# Antibody Fv edits against ferrous iron transport protein A

Target, ferrous iron transport protein A from unclassified Bacillota: MDIWLSLDRLRAGQRGTVEKIGLTGPLGRRLTDLGLVEGTRVACRMTAPRGDPLAFELRGTVIALRASDARRILCRLEG

Starting Fv (heavy chain H: and light chain L:, each numbered sequentially): VH: QVQLVQSGAEVKKPGASVKVSCKASGYTFTDYILHWVRQAPGQGLEWMGETELEYDEETYNEKFKGKATMTRDTSTSTAYMELSSLRSEDTAVYYCTITHEPHSELAYWGQGTLVTVSS VL: DIVMTQTPLSLSVTPGQPASISCRSSQSTQPYGDEDDLEWYLQKPGQSPKLLIYKVSNRASGVPDRFSGSGSGTGFTLKISRVEAEDVGVYYCFQDFFLTYTFGGGTKLEIK

A model of the two together, with the target as the first chain:
Amino acid sequence: MDIWLSLDRLRAGQRGTVEKIGLTGPLGRRLTDLGLVEGTRVACRMTAPRGDPLAFELRGTVIALRASDARRILCRLEG
Amino acid sequence: QVQLVQSGAEVKKPGASVKVSCKASGYTFTDYILHWVRQAPGQGLEWMGETELEYDEETYNEKFKGKATMTRDTSTSTAYMELSSLRSEDTAVYYCTITHEPHSELAYWGQGTLVTVSS
Amino acid sequence: DIVMTQTPLSLSVTPGQPASISCRSSQSTQPYGDEDDLEWYLQKPGQSPKLLIYKVSNRASGVPDRFSGSGSGTGFTLKISRVEAEDVGVYYCFQDFFLTYTFGGGTKLEIK
């Protein structure tokens, strides 16, 4: 059974496949330019003590997202 | 102490529109995610949508897309919900409520605004 | 979409007796099972809803300890150990899943 969660709920070392992106503004466009689209595999590298910002690896690049932005990206948990 | 004060009751005819306000005080307005919840007479609570107040990102319940428009004015710490093309089925009490973080509880609620749509 | 089903739809309880309200979600929103974001709200007659329980089992400020919540995954329960007259109202469970927030249909509690 597939497990679905927003990106901010991944724990360090977990990976997910992007299913849906609920960002519509400038950040959404910028993430698309970096290759964050439906089907992109992302890995959670680390979380801050309060869960903000979060570090994600995708396509060989590490990006930081605020939890408020990461919650707008839905992924399917791998493994 | 966080407070949410909503605008007063409205009576509208079918086809009109209405704009309900929700003024926040007691905390920094943009630190919250603001939700709208409706309750038709004798019915349960129904989530309508949310606004992330710092960046004005909205998410609508699919049922209310095209019906509801959520906006906010950070200079007055006020959120708004406009309902268009009103029908009798839109008669309800409309609440605003906030969370201070994603996945957090709805601890603070407005007093509700009754919108009555009748001929 | 997540559907939240509450049972019973209503119950009538003699003061001092226990009450139990169930909430079932159509799917789990937490992969780990140890910290669901399931909440319970009480709407007393003529009032706005008020938070009772958050994160399944934590009582909100000012909520008496006769209220307790439990459950995980898709099944959750609110218990009132000894119902009092002030507990009359409609109880709602509530859960979020990816920018979608869902209330249960409500359970009306009355005093017999």

All structures and binding outcomes here came from prediction rather than measurement.

## L:p.Tyr32Asn/p.Asp96Glu/p.Phe98Tyr

This variant was predicted to bind more tightly than the starting design and became the reference. In CDR-L3, L:Tyr98 kept the phenylalanine's packing against target Lys20, Arg72, Ile73 and Leu74, and added a hydrogen bond to the Arg72 backbone. In CDR-L1, L:Asn32 traded packing against target Arg11 and Gln14 for contact with Leu5 and backbone-mediated hydrogen bonds with Arg9 and Arg11. L:Glu96 lost the aspartate's salt bridge to target Arg9. The new hydrogen bonds may have outweighed that loss, but no edit was tested alone.

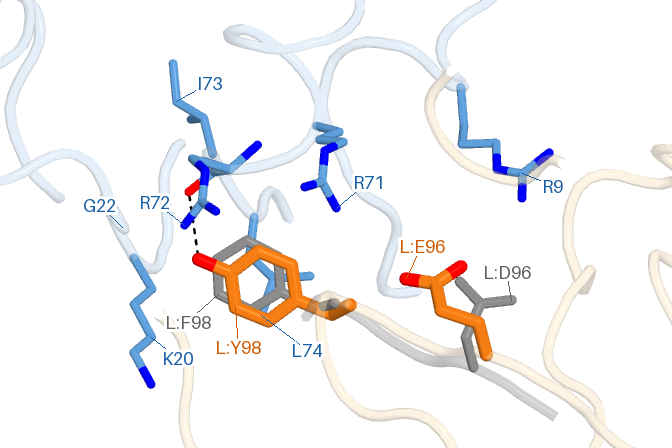
L:p.Phe98Tyr/p.Asp96Glu near target Arg9, Lys20, Arg72 and Leu74, with old side chains gray, new ones orange and target residues blue. Dashes in these pictures mark polar contacts in a single prediction; the text follows the consensus of the predictions, so the two can differ.

## H:p.Tyr55Asn and L:p.Gln30Thr/p.Tyr98Asp

The modelled interface deteriorated with these edits, and no reliable binding arrangement emerged. H:Tyr55 and L:Gln30 had only grazed the target, whereas L:Tyr98 had been well packed. Replacing its ring with a small acid was the likeliest cause, though unproven.

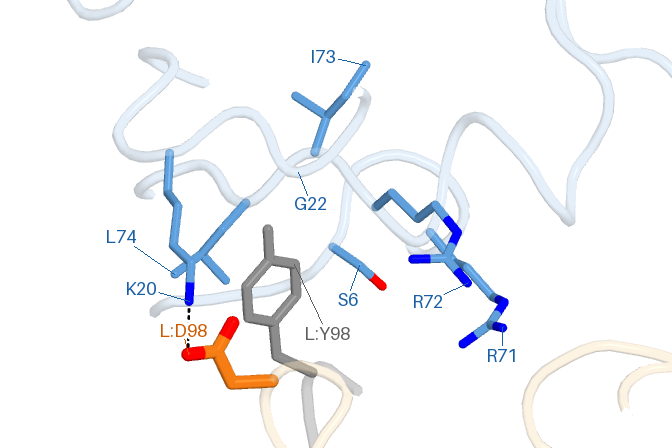
L:p.Tyr98Asp beside target Lys20, Arg72, Ile73 and Leu74.

## H:p.Glu57Gln

Predicted binding stayed about the same, so the reference stood. In CDR-H2, H:Glu57 had hydrogen-bonded to target loop residues Thr24 and Gly25 and rested against Leu23 and Arg72. Glutamine kept the Arg72 contact and bonded to the Gly22 backbone instead. H:Glu52 gained a salt bridge to target Arg72, perhaps compensating.

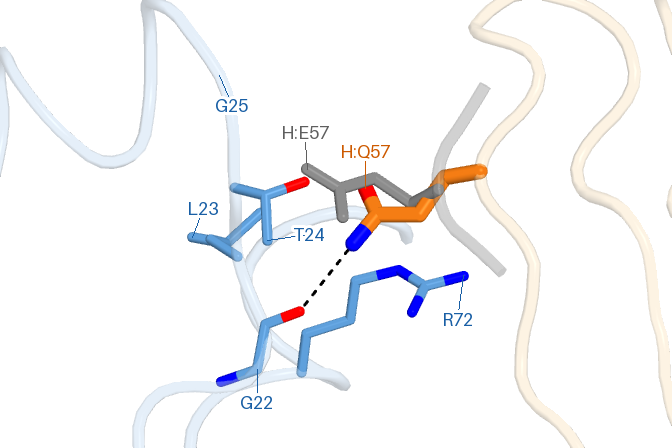
H:p.Glu57Gln with target Gly22, Thr24, Gly25 and Arg72.

## H:p.Glu57Trp

Tryptophan here was computed to be strongly unfavorable. The complex could not be modelled with confidence, suggesting that a bulky indole did not fit where glutamate had lain between the target's Thr24 loop and Arg72.

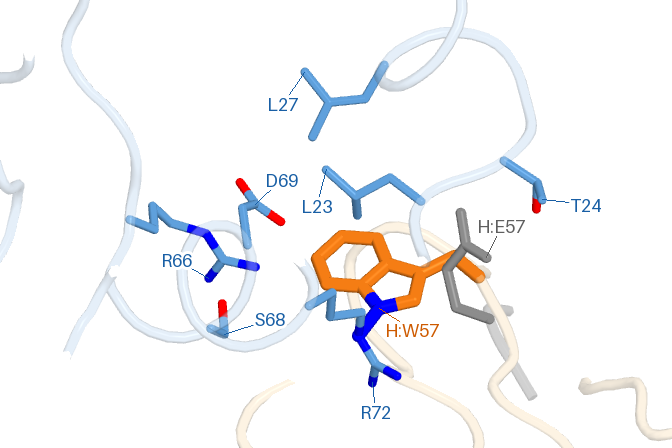
H:p.Glu57Trp near target Leu23, Thr24 and Arg72.

## L:p.Tyr98His

The histidine variant was predicted to bind more weakly. Of the tyrosine's contacts, only target Leu74 remained, and neighboring L:Phe97 lost its packing against target Trp4. The smaller, more polar ring apparently could not span the patch.

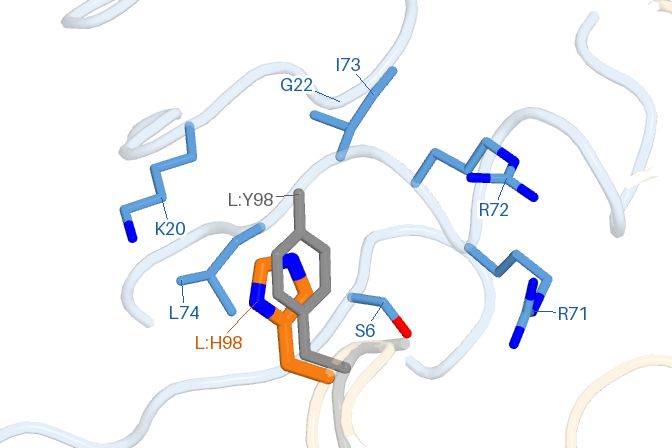
L:p.Tyr98His facing target Lys20, Arg72 and Leu74.

## L:p.Gly33Asp/p.Tyr98Glu/p.Tyr101Gln

Together, these edits were predicted to be very harmful, and the docking became uncertain. They added an acid near target Arg11, removed the L:Tyr98 ring and replaced L:Tyr101, which had hydrogen-bonded to target Arg71. Extra negative charge did not appear to make up for the lost aromatics, even on this arginine-rich surface.

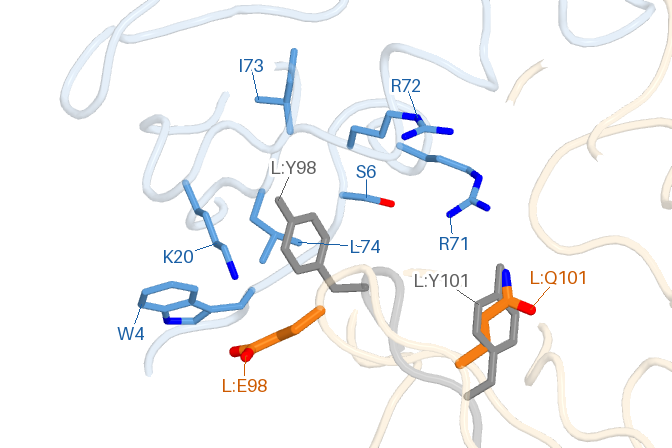
L:p.Tyr98Glu/p.Tyr101Gln near target Arg71, Arg72 and Leu74.

## H:p.Ile33Tyr and L:p.Gln30Leu/p.Asp37Asn

This combination was computed to be neutral and was not kept. In CDR-L1, L:Asn37 gave up the salt bridge to target Arg9, while L:Leu30 gained packing against that arginine, possibly offsetting the loss. H:Tyr33 only brushed target Ser68 and Arg71. Salt bridges from H:Glu50 to target Arg72 and H:Glu54 to Arg66 also disappeared.

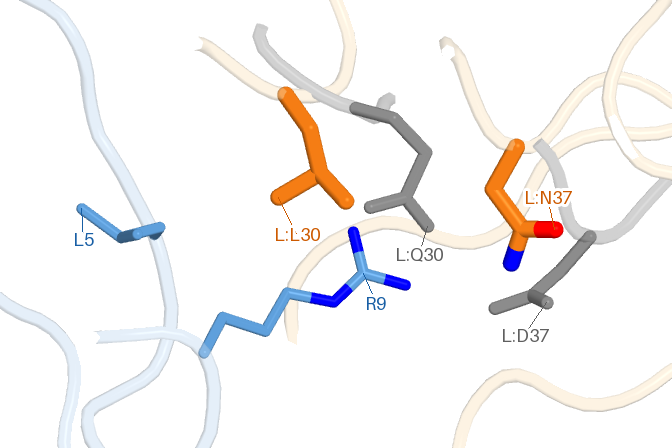
L:p.Gln30Leu/p.Asp37Asn with target Leu5 and Arg9.

## H:p.Glu57Thr

Threonine was predicted to be harmless but no help, leaving the reference unchanged. It lost the hydrogen bonds to the target loop and kept the Arg72 packing, while H:Glu52 formed salt bridges to target Arg71 and Arg72. As with glutamine, a neighboring acid seemed able to cover for the missing one.

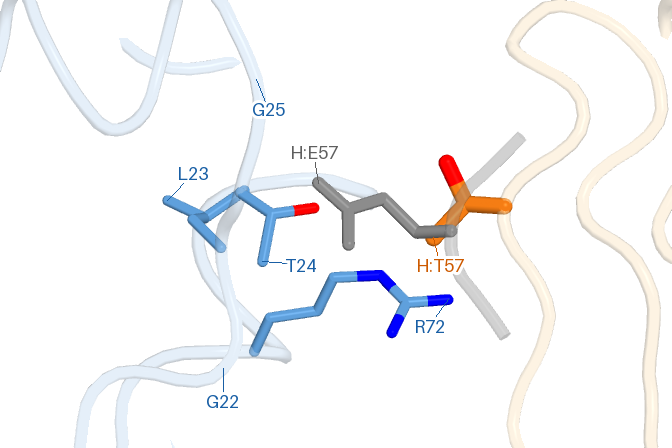
H:p.Glu57Thr alongside target Leu23, Thr24 and Arg72.

## L:p.Tyr98Asn

With asparagine, the modelled interface deteriorated sharply and no dependable complex was found. This edit stood alone and added no charge, so it pointed to the large ring itself as what the target's Lys20, Arg72 and Leu74 patch needed.

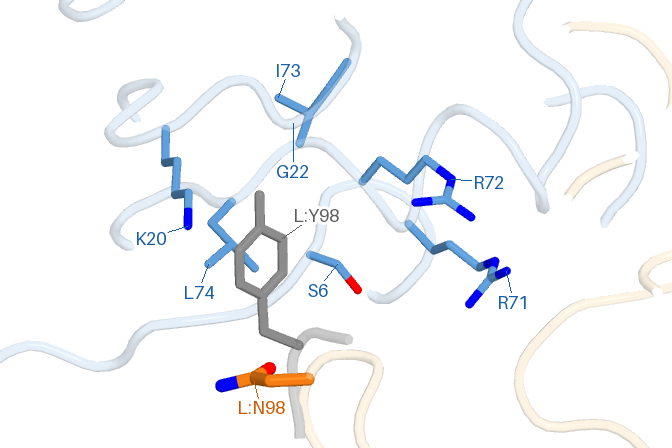
L:p.Tyr98Asn near target Lys20, Arg72 and Leu74.

## H:p.Glu58Lys

This charge reversal was computed to be favorable and entered the reference. Both side chains made only marginal contact with target Arg72 from CDR-H2, so the contacts did not explain the gain.

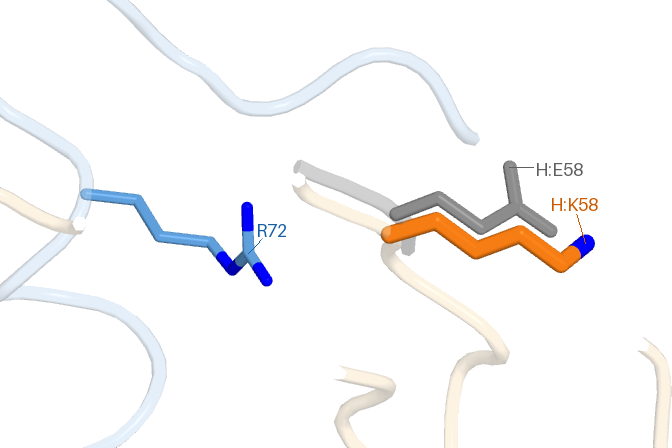
H:p.Glu58Lys and target Arg72.

## L:p.Phe97Trp

The modelled interface improved with tryptophan, which was carried forward. By this stage L:Phe97 only skimmed target Trp4, whereas the indole lay against both Trp4 and Leu74. The larger ring probably covered more of these hydrophobic strand residues. L:Gln30 also gained a hydrogen bond to target Arg9.

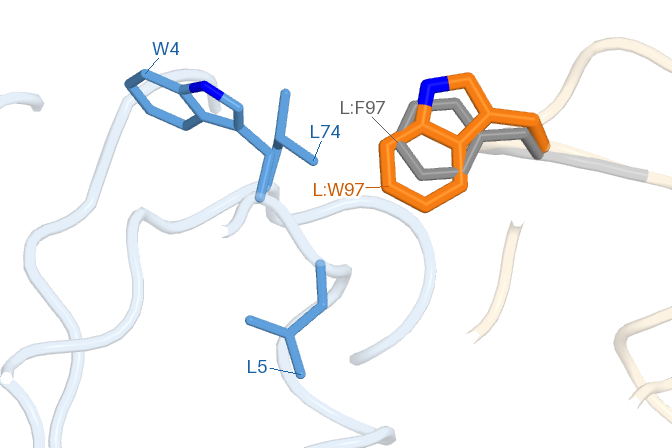
L:p.Phe97Trp with target Trp4, Leu5 and Leu74.

## H:p.Glu54Lys and L:p.Gln30Phe/p.Gly33Asn

The resulting variant was predicted to bind more tightly and became the reference. In CDR-H2, H:Lys54 replaced a salt bridge to target Arg66 with packing, despite the like charges. L:Phe30 lost the hydrogen bond to target Arg9 and found no stable partner, and L:Asn33 stayed at the fringe of target Arg11. Elsewhere, H:Ile33 settled against target Arg71, while L:Asn32 left Leu5. These changes offered no clear explanation, and no single edit could be credited.

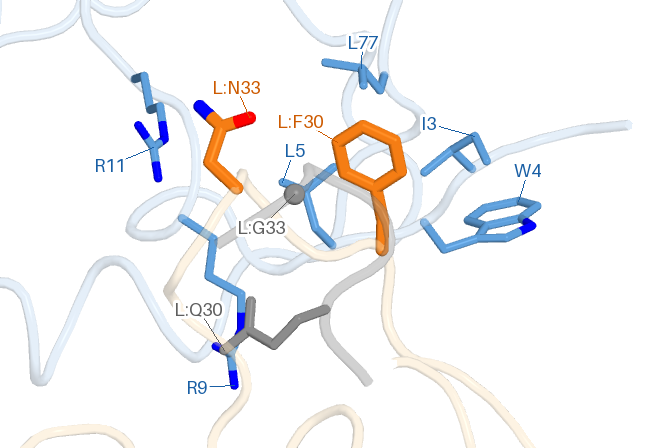
L:p.Gln30Phe/p.Gly33Asn near target Leu5, Arg9 and Arg11.

## L:p.Phe30Leu

Leucine left predicted binding essentially unchanged, and phenylalanine stayed. L:Leu30 lightly touched target Arg9, and L:Asn32 regained its contact with Leu5. Position 30 seemed peripheral enough to accept either side chain.

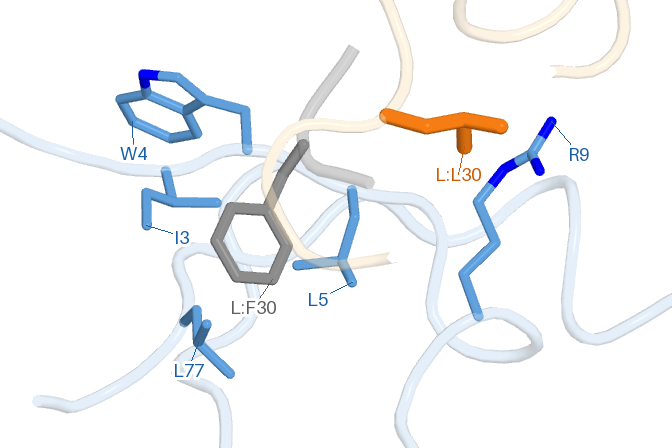
L:p.Phe30Leu near target Leu5 and Arg9.

## H:p.Glu101Tyr

The edit was predicted to be very harmful. In CDR-H3, the glutamate had made no lasting target contact, while tyrosine hydrogen-bonded to target Asp8 and pressed against helix residues Ala67, Ser68 and Arg71. However, H:Lys54 and H:Tyr55 lost their packing against target Arg66 and Asp69. The ring may have pushed the helix away from CDR-H2, costing more than it added.

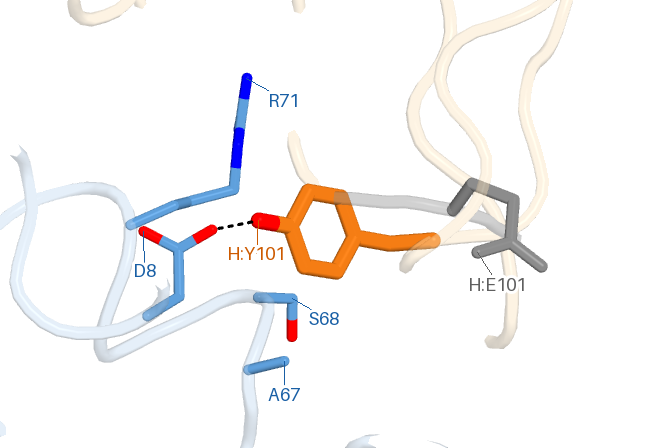
H:p.Glu101Tyr with target Asp8, Ala67, Ser68 and Arg71.

## L:p.Asp37Leu

This variant was predicted to bind much more weakly. Leucine replaced the salt bridge to target Arg9 with nonpolar contact. H:His103 also lost its hydrogen bond to Arg9, and L:Asp34 its salt bridge to target Arg11. Since asparagine had been tolerated alongside other edits, polarity may have mattered more than charge in holding this network together.

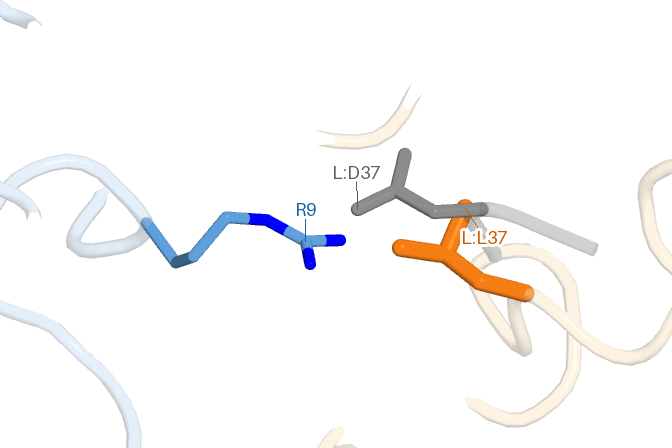
L:p.Asp37Leu beside target Arg9.

## L:p.Val56Ala

Alanine was computed to be neutral and was not adopted. Neither residue at this CDR-L2 position engaged the target consistently, so there was probably little to gain or lose.

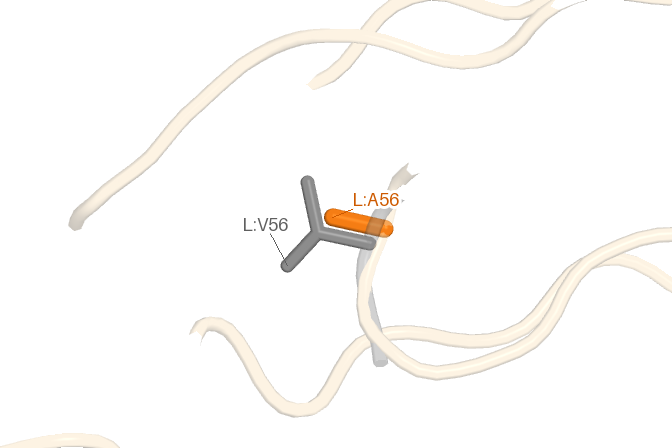
L:p.Val56Ala, with no target residue close enough to draw.

## H:p.Glu52Asp/p.Glu101Tyr and L:p.Pro31Asp

The modelled interface deteriorated greatly with this set. The shorter H:Asp52 lacked the salt bridge that glutamate had by then formed with target Arg66, and L:Asp31 only grazed target Arg9. H:Tyr101 again met target Asp8, Ala67, Ser68 and Arg71, and H:Lys54 and H:Tyr55 again lost packing. Given its effect alone, the tyrosine could account for much of the decline.

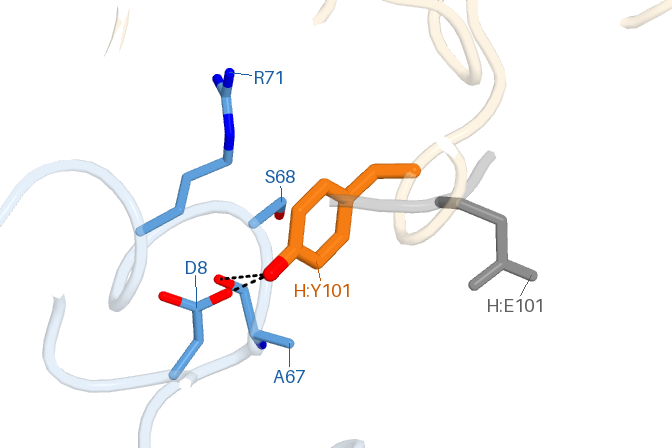
H:p.Glu101Tyr against target Asp8, Ala67, Ser68 and Arg71.

## The best design and what the predictions favored

The best design carried H:p.Glu54Lys/p.Glu58Lys and L:p.Gln30Phe/p.Tyr32Asn/p.Gly33Asn/p.Asp96Glu/p.Phe97Trp/p.Phe98Tyr. It was predicted to bind far more tightly than the start, with moderate confidence in the modelled interface.

Final sequence: VH: QVQLVQSGAEVKKPGASVKVSCKASGYTFTDYILHWVRQAPGQGLEWMGETELKYDEKTYNEKFKGKATMTRDTSTSTAYMELSSLRSEDTAVYYCTITHEPHSELAYWGQGTLVTVSS VL: DIVMTQTPLSLSVTPGQPASISCRSSQSTFPNNDEDDLEWYLQKPGQSPKLLIYKVSNRASGVPDRFSGSGSGTGFTLKISRVEAEDVGVYYCFQEWYLTYTFGGGTKLEIK

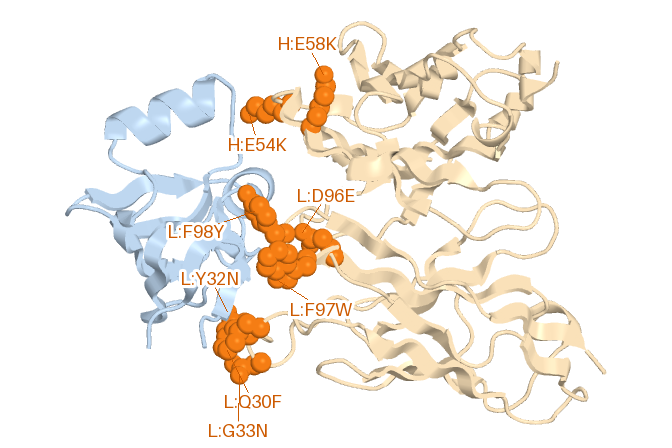
The final complex, with the target pale blue, the binder pale orange and side chains that differ from the start as orange spheres.

The predictions favored large aromatics in CDR-L3: L:Trp97 against target Trp4, and L:Tyr98 across target Lys20, Arg72 and Leu74, with a hydrogen bond to the Arg72 backbone.

Around them, acidic and polar side chains met the target's arginines. L:Asp37, L:Glu96 (salt-bridged in the final model) and H:His103 held Arg9, while L:Asp34 and L:Asn32 held Arg11. H:Glu50 paired with Arg71 and Arg72, supported by L:Leu99 packing and hydrogen bonds from H:Thr59 and L:Tyr101. Not every acid was needed, as H:57 accepted glutamine or threonine and the best design had lysines at H:54 and H:58.

The models argued against smaller polar or acidic residues at L:98, leucine at L:37, and bulky rings at H:57 or H:101, even where such a ring made new contacts of its own.